The target is ribonuclease VapC2 from Methanocaldococcus jannaschii.

Target sequence: MRRLKMEENKIFFDSNILIYHLCGKVEAKKLIEKVENKEICGFINPIVISEVLFFYIRATTNKRHYDIKKHPEILKSLDLDIVFELFSIFQILDLNSEIVKISREIIKKYCLLPNDALICSTCKFYKINKICSFDDDFKRVDFLEIIEI

Starting nanobody (VHH), numbered sequentially along the chain: QVQLQESGGGLVQPGGSLRLSCAASGFTVSDSFMSWVRQAPGEGREWVSSIDPEDGTTYYADSVKGRFTIARDNVKNTLYLLMDSLKSDDTAVYYCARGAGLGGLRYDSWGQGTQVTVSS

Predicted complex (target, then binder):
Amino acid sequence: MRRLKMEENKIFFDSNILIYHLCGKVEAKKLIEKVENKEICGFINPIVISEVLFFYIRATTNKRHYDIKKHPEILKSLDLDIVFELFSIFQILDLNSEIVKISREIIKKYCLLPNDALICSTCKFYKINKICSFDDDFKRVDFLEIIEI
Amino acid sequence: QVQLQESGGGLVQPGGSLRLSCAASGFTVSDSFMSWVRQAPGEGREWVSSIDPEDGTTYYADSVKGRFTIARDNVKNTLYLLMDSLKSDDTAVYYCARGAGLGGLRYDSWGQGTQVTVSS
Repeated sequence: MRRLKMEENKIFFDSNILIYHLCGKVEAKKLIEKVENKEICGFINPIVISEVLFFYIRATTNKRHYDIKKHPEILKSLDLDIVFELFSIFQILDLNSEIVKISREIIKKYCLLPNDALICSTCKFYKINKICSFDDDFKRVDFLEIIEI
Repeated sequence: QVQLQESGGGLVQPGGSLRLSCAASGFTVSDSFMSWVRQAPGEGREWVSSIDPEDGTTYYADSVKGRFTIARDNVKNTLYLLMDSLKSDDTAVYYCARGAGLGGLRYDSWGQGTQVTVSS
């Protein structure tokens, strides 16, 4: 009977990792495969989902968001399976009023724009101390270890 | 009808530079996700770079980051790939594509490709 280390390899994934995976970046694909294979316990939240969906919808329709707003019926024919299957690999963490309260402090302390602040606040609330991101702004956050690739 | 035509490939020595062009018709380059994809002999297609029309954000594969630059000329309706510090591993046919390469892939239009050969 093997005894594994009890410390989880829990990593929050920023939107740009999923976006680069969708573009075909090999290093992002390899990392996401580790989440799929349960080698990493990977987390996202509604902020990440929203940002990735915004990218995916514009990329698959070849439309800017303003054009989609003028002709929203194009959304009816979208195939969302690929992007929602991607999300299903991760544990999706909820946003709540406590995370919103934390974000006010995070914005000011670490000088983060709202989406990054909500991501960091989610990590703080759920006690996740590792984030995978290409965004250097998270380096200012002293309670997060940046997993670079 | 959407058409993409690549040009600017050729034979170059290691360390050299090339600029690939992709002339587009039937759509506006600056309104679309555009990508460069390459295929070396006997290998599958490898994503190189993309540009997001929303805000001009650029994406690069690690193998080319810092050496290649994707760019657009809206007047000429043309996509470019500026390649510096070329290596033998960059030898491939380079394709211009409309789309962002969404995980098994949604490029809806391709060019015929242009050969880049980096010889030692």

All structures and changes in binding described here are computed, not measured.

In trial 1, mutating glutamate 54 to aspartate and leucine 102 to phenylalanine in the starting binder, the initial reference, produces a predicted loss in binding. Originally, Glu54 in CDR2 forms a salt bridge with target Arg58 and hydrogen bonds with His65, while Leu102 in CDR3 rests against target Leu22, Tyr56, Ala59 and Thr60. The mutant cannot be placed reliably, so its contacts offer no explanation.

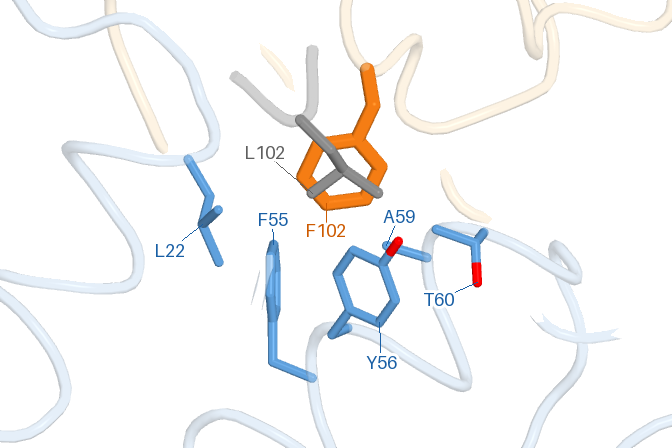
Leucine 102 (old side chain, gray) to phenylalanine (new, orange), with target Leu22, Tyr56 and Thr60 (blue). These views use one predicted model apiece and draw its polar contacts as dashes; a bond that most other predictions lack is treated as absent in the text.

In trial 2, following mutation of aspartate 31 to tyrosine and leucine 102 to phenylalanine, predicted binding is reduced. Tyrosine cannot reproduce the salt bridge from Asp31 in CDR1 to target Arg64, but the pose is again uncertain and neither mutation can be singled out.

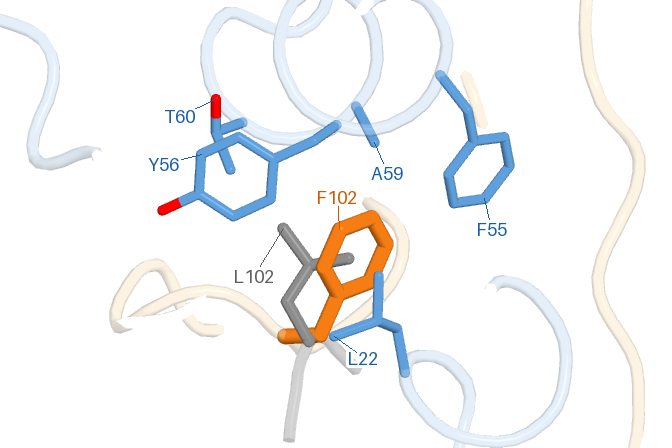
Leucine 102 to phenylalanine, with target Leu22, Phe55 and Tyr56.

On the prediction for trial 3, glycine 101 to tryptophan would make binding no different. This CDR3 glycine only grazes target Leu22 and Cys23, whereas the indole lies against Cys23 and Gly24. Binder Glu54 loses its hydrogen bond to the backbone of target His65, possibly offsetting the added packing.

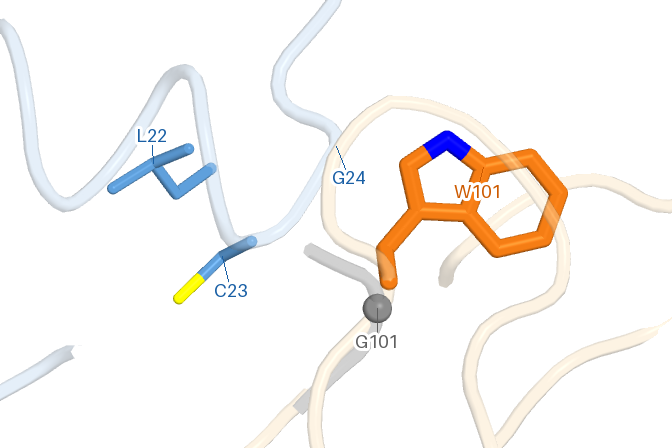
Glycine 101 to tryptophan, with target Leu22, Cys23 and Gly24.

In trial 4, the model suggests that alanine 100 to proline with leucine 102 to phenylalanine leaves affinity where it was. Proline brings CDR3 into closer contact with target Phe55 and Ala59. The phenylalanine keeps the backbone hydrogen bond to target Leu22 and most of leucine's packing, so the interface chemistry changes little.

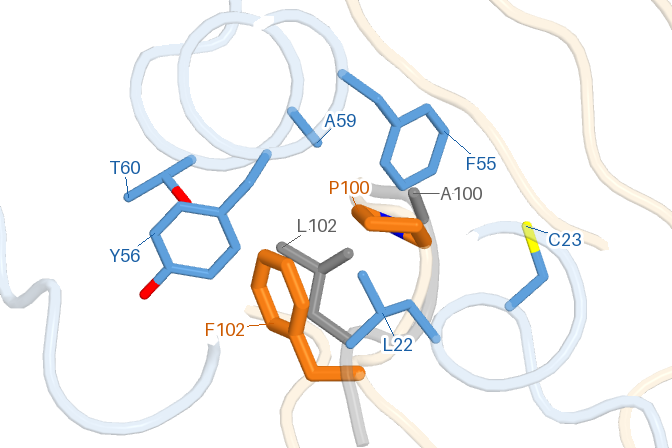
Alanine 100 to proline and leucine 102 to phenylalanine, with target Phe55, Tyr56 and Ala59.

In trial 5, computed affinity after tyrosine 59 to isoleucine and leucine 102 to phenylalanine stands below that of the reference. Tyr59 in CDR2 covers target Ile19, Tyr20, Cys23 and Phe55; the shorter isoleucine misses Ile19. Binder Phe102 lacks the backbone bond to target Leu22, and framework Trp47 loses contact with target Tyr20, Gly24 and Lys25, suggesting that the pair loosens this whole patch.

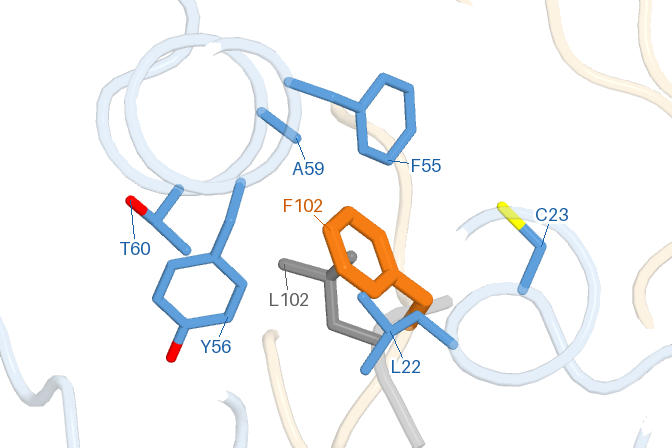
Leucine 102 to phenylalanine, with target Leu22, Cys23 and Phe55.

In trial 6, glutamate 54 to tyrosine within CDR2 has a neutral influence on predicted binding. The salt bridge to target Arg58 and hydrogen bonds to His65 disappear, but the ring lies against both residues and reaches target Phe54. Aromatic packing may compensate for the lost polar interactions.

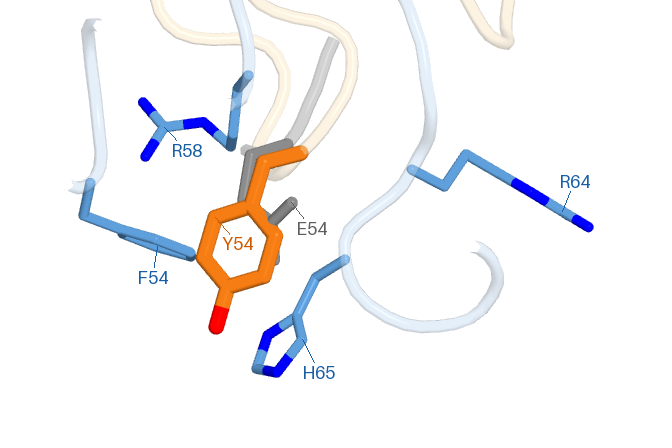
Glutamate 54 to tyrosine, with target Phe54, Arg58 and His65.

Introduced into the reference in trial 7, glutamate 54 to alanine and glycine 103 to tryptophan produce a large predicted loss in binding. Alanine removes the carboxylate that engaged target Arg58 and His65, and tryptophan adds bulk where the CDR3 backbone bonded to target Leu22. Either could be costly, but no dependable pose is available to show how.

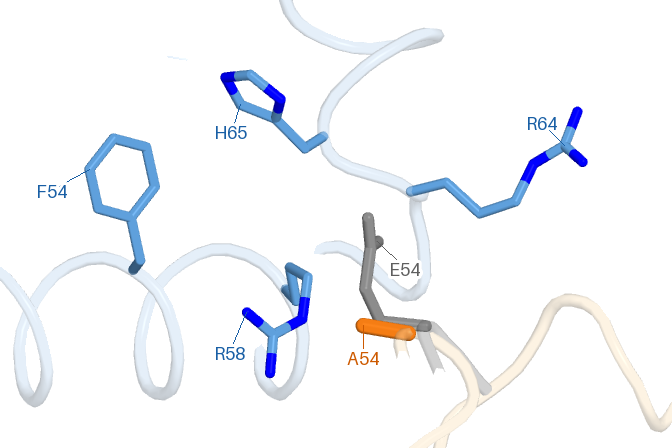
Glutamate 54 to alanine, with target Arg58, Arg64 and His65.

In trial 8, following mutation of proline 53 to asparagine and aspartate 108 to glutamate, predicted binding is greatly enhanced. Pro53 in CDR2 simply rests against target Arg64, whereas asparagine hydrogen-bonds to target Arg58, to the Lys63 backbone and, through its own backbone, to Arg64. Binder residue 108 in CDR3 bonds to target Asn62 before and after, making the new polar network the likelier cause. Both mutations enter the reference.

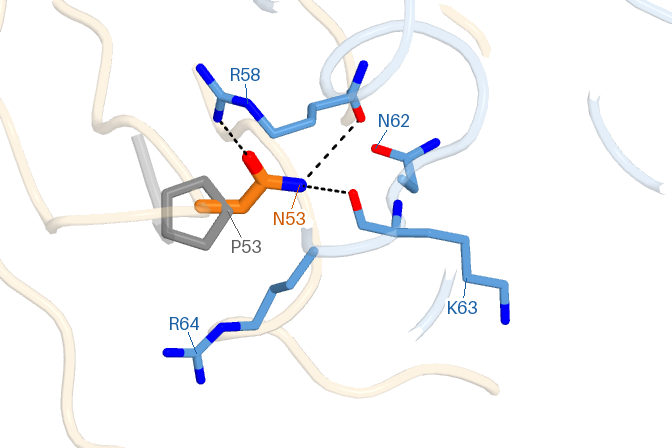
Proline 53 to asparagine, with target Arg58, Lys63 and Arg64.

On the prediction for trial 9, serine 30 to aspartate would leave binding much the same. The CDR1 serine scarcely reaches target Arg64, while aspartate engages it through a salt bridge and a backbone hydrogen bond. The cost of desolvating the charges may cancel the benefit, and serine is retained.

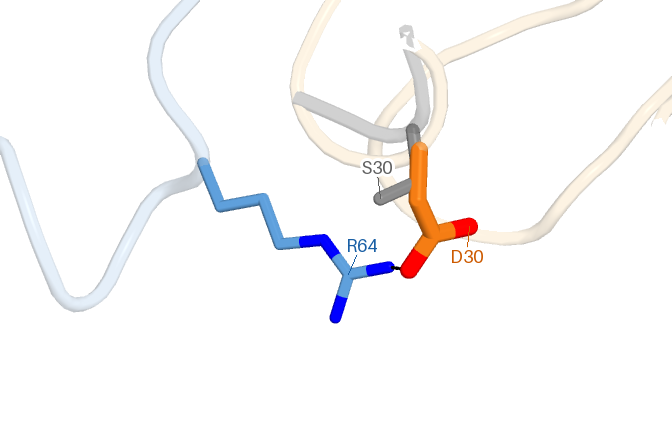
Serine 30 to aspartate, with target Arg64.

In trial 10, the model suggests that tyrosine 59 to methionine with glycine 103 to phenylalanine leaves affinity lower than before. Methionine preserves the contacts with target Ile19, Tyr20 and Cys23, and phenylalanine meets target His21, Leu22 and Ile82 where glycine had no persistent partner. Binder Phe33 loses a backbone hydrogen bond to target Asn62, but the contacts do not clearly explain the decline.

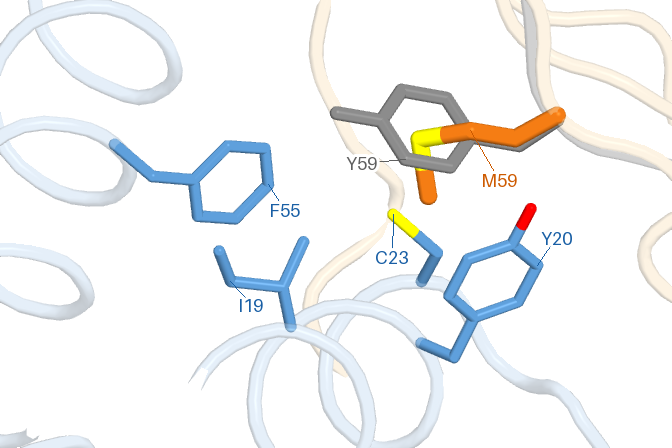
Tyrosine 59 to methionine, with target Ile19, Tyr20 and Cys23.

In trial 11, computed affinity after leucine 102 to phenylalanine alone stands above that of the reference. In this background, the leucine contributes only a backbone hydrogen bond to target Leu22. Phenylalanine keeps it and spreads over target Leu22, Tyr56, Ala59, Thr60 and Ile82, plausibly burying a largely nonpolar surface. The mutation is carried forward.

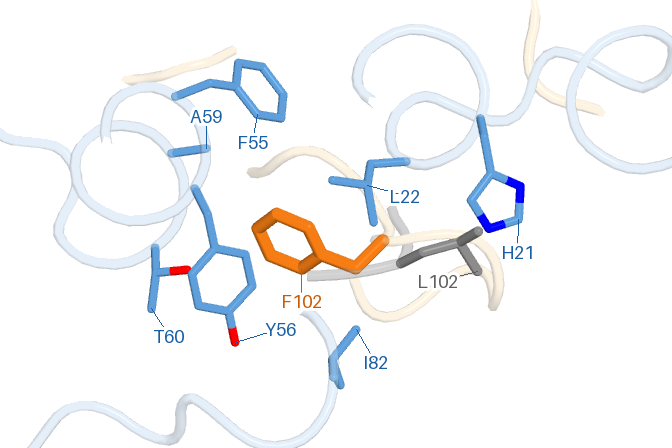
Leucine 102 to phenylalanine, with target Leu22, Tyr56 and Ile82.

In trial 12, asparagine 53 to proline with glutamate 108 to aspartate strongly disfavors predicted binding. Proline, which has no hydrogen-bond donor, trades the bonds with target Arg58 for simple contact with Arg64, and the shorter aspartate hardly reaches target Asn62. The result mirrors trial 8, although the two positions again change together.

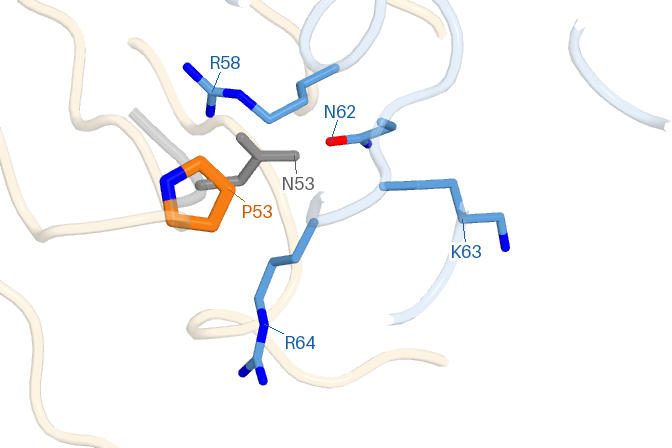
Asparagine 53 to proline, with target Arg58, Asn62 and Arg64.

Introduced in trial 13, aspartate 52 to tyrosine and arginine 98 to tyrosine produce no net change in predicted binding. In CDR2, residue 52 exchanges a salt bridge with target Arg58 for packing against Phe55, Arg58 and Ala59. In CDR3, residue 98 turns its contact with target Asn62 into a hydrogen bond. The exchanges may be individually neutral or may cancel.

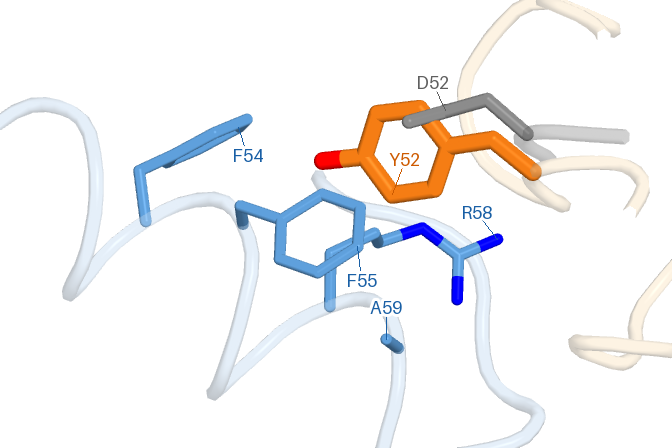
Aspartate 52 to tyrosine, with target Phe55, Arg58 and Ala59.

In trial 14, following mutation of asparagine 53 to leucine and alanine 100 to isoleucine, modelled binding is reduced. Leucine touches target Arg58, Asn62, Lys63 and Arg64, and isoleucine settles against target Ala59. Although similar to asparagine in shape, leucine cannot reproduce its hydrogen bonds to target Arg58. Polarity therefore seems to matter here, though the isoleucine may share responsibility.

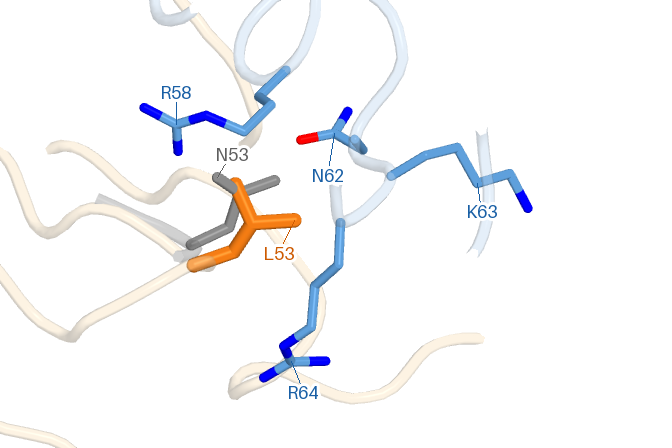
Asparagine 53 to leucine, with target Arg58, Lys63 and Arg64.

On the prediction for trial 15, phenylalanine 102 to leucine with glutamate 108 to aspartate would make binding stronger. Leucine keeps the backbone bond to target Leu22 and the contacts with Tyr56, Thr60 and Ile82, aspartate still bonds to target Asn62, and binder Ala100 gains contact with target Phe55. These modest shifts do not readily explain the gain. The design becomes the reference and differs from the start only by Asn53, isolating that residue's benefit.

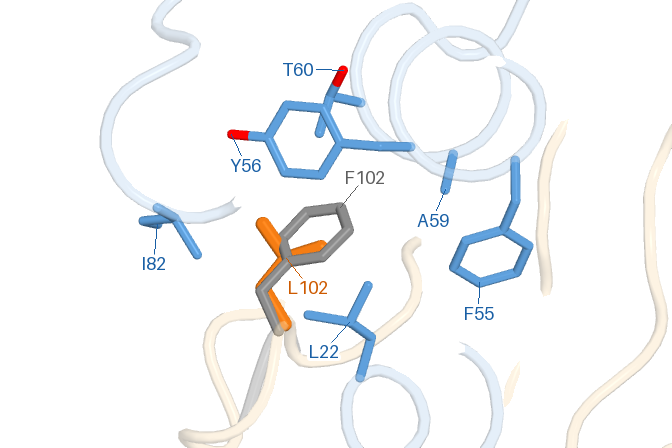
Phenylalanine 102 to leucine, with target Tyr56, Thr60 and Ile82.

In trial 16, the model suggests that glycine 103 to methionine lowers affinity. Methionine contacts target Leu22 and Ile82 but lacks glycine's backbone bond to Leu22, and neighboring binder Leu102 shifts from target Tyr56 toward His21 and Gly24. Bulk at this position probably disturbs the CDR3 loop, consistent with trials 7 and 10.

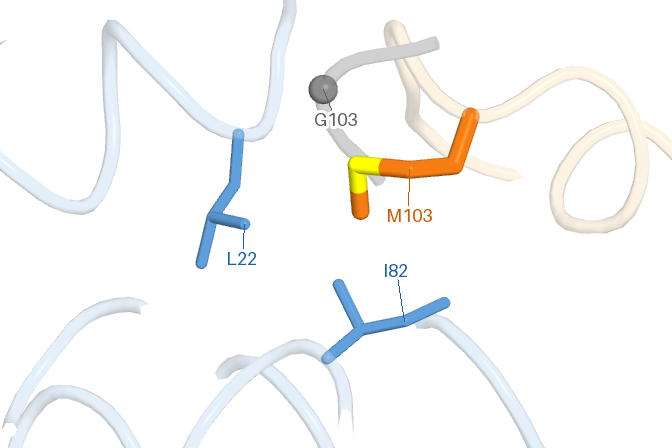
Glycine 103 to methionine, with the previous binder laid onto the new pose beside target Leu22 and Ile82.

In trial 17, computed affinity after threonine 58 to leucine falls below that of the reference. Both residues at this CDR2 position merely brush target Tyr20, so direct contacts do not account for the loss. The β-branched threonine may better support the local backbone.

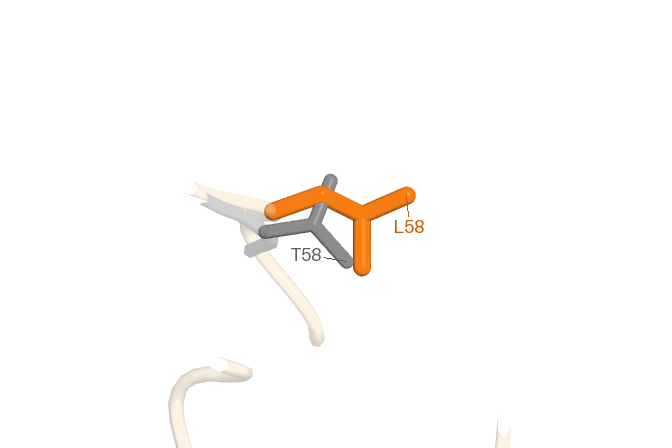
Threonine 58 to leucine, with no target residue near enough to be drawn.

In trial 18, leucine 102 to glycine within CDR3 favors predicted binding. The backbone bond from this position to target Leu22 survives, although that from binder Gly103 is lost. Leucine's packing against target Tyr56, Thr60 and Ile82 disappears, while binder Leu105 gains contact with target Leu22 and Tyr56. Removing one side chain apparently lets another occupy the nonpolar patch, and the mutation is kept.

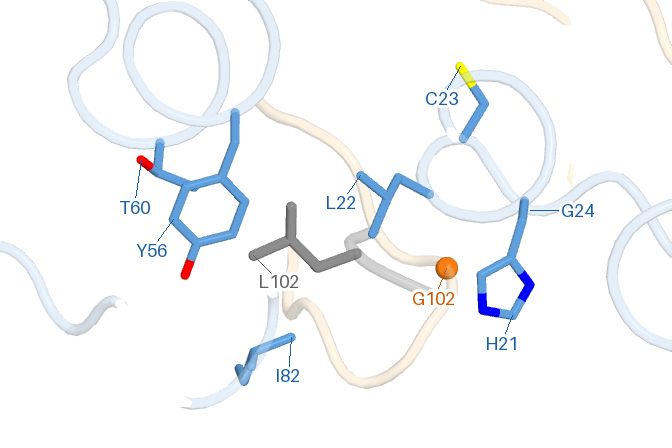
Leucine 102 to glycine, with target Leu22, Tyr56 and Ile82.

The best design overall carries proline 53 to asparagine and leucine 102 to glycine. Its predicted binding is far stronger than that of the starting nanobody, and its interface is modelled with confidence.

Final sequence: QVQLQESGGGLVQPGGSLRLSCAASGFTVSDSFMSWVRQAPGEGREWVSSIDNEDGTTYYADSVKGRFTIARDNVKNTLYLLMDSLKSDDTAVYYCARGAGGGGLRYDSWGQGTQVTVSS

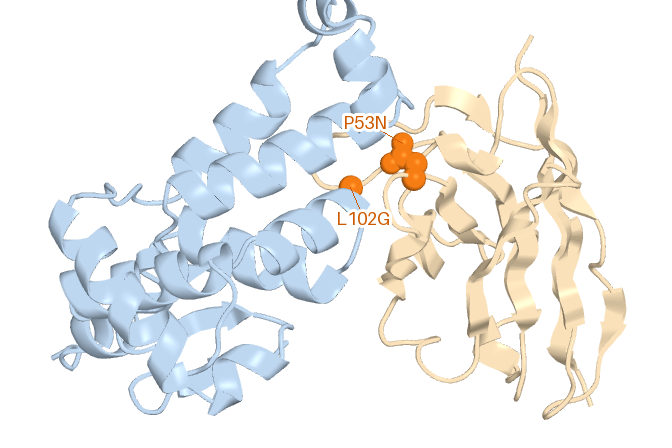
The final complex, with the target pale blue, the binder pale orange and the mutated binder residues Asn53 and Gly102 as orange spheres.

Against VapC2, the predictions most clearly favor a hydrogen-bonding side chain at binder position 53, where asparagine engages target Arg58, Lys63 and Arg64. Binder Asp52 and Glu54 flank it at target Arg58 and His65, although designs with tyrosine at either position fare about as well. The binder's aromatic Phe33, Trp47 and Tyr59 cover the surface around target Tyr20, Cys23 and Phe55, while its Ser32, Arg98 and Asp108 surround target Asn62.

In CDR3, the predictions favor a backbone hydrogen bond from position 102 to target Leu22 and nonpolar cover for target Leu22, Tyr56 and Ile82. Binder Phe102 supplies that cover in one background, but the best design uses Gly102 and leaves the packing to Leu105. The predictions argue against proline at binder position 53, bulky residues at 103 and leucine at 58. Less certainly, because they were tried only alongside other mutations, leucine at 53, shorter side chains at 54 and nonaromatic residues at 59 are also disfavored.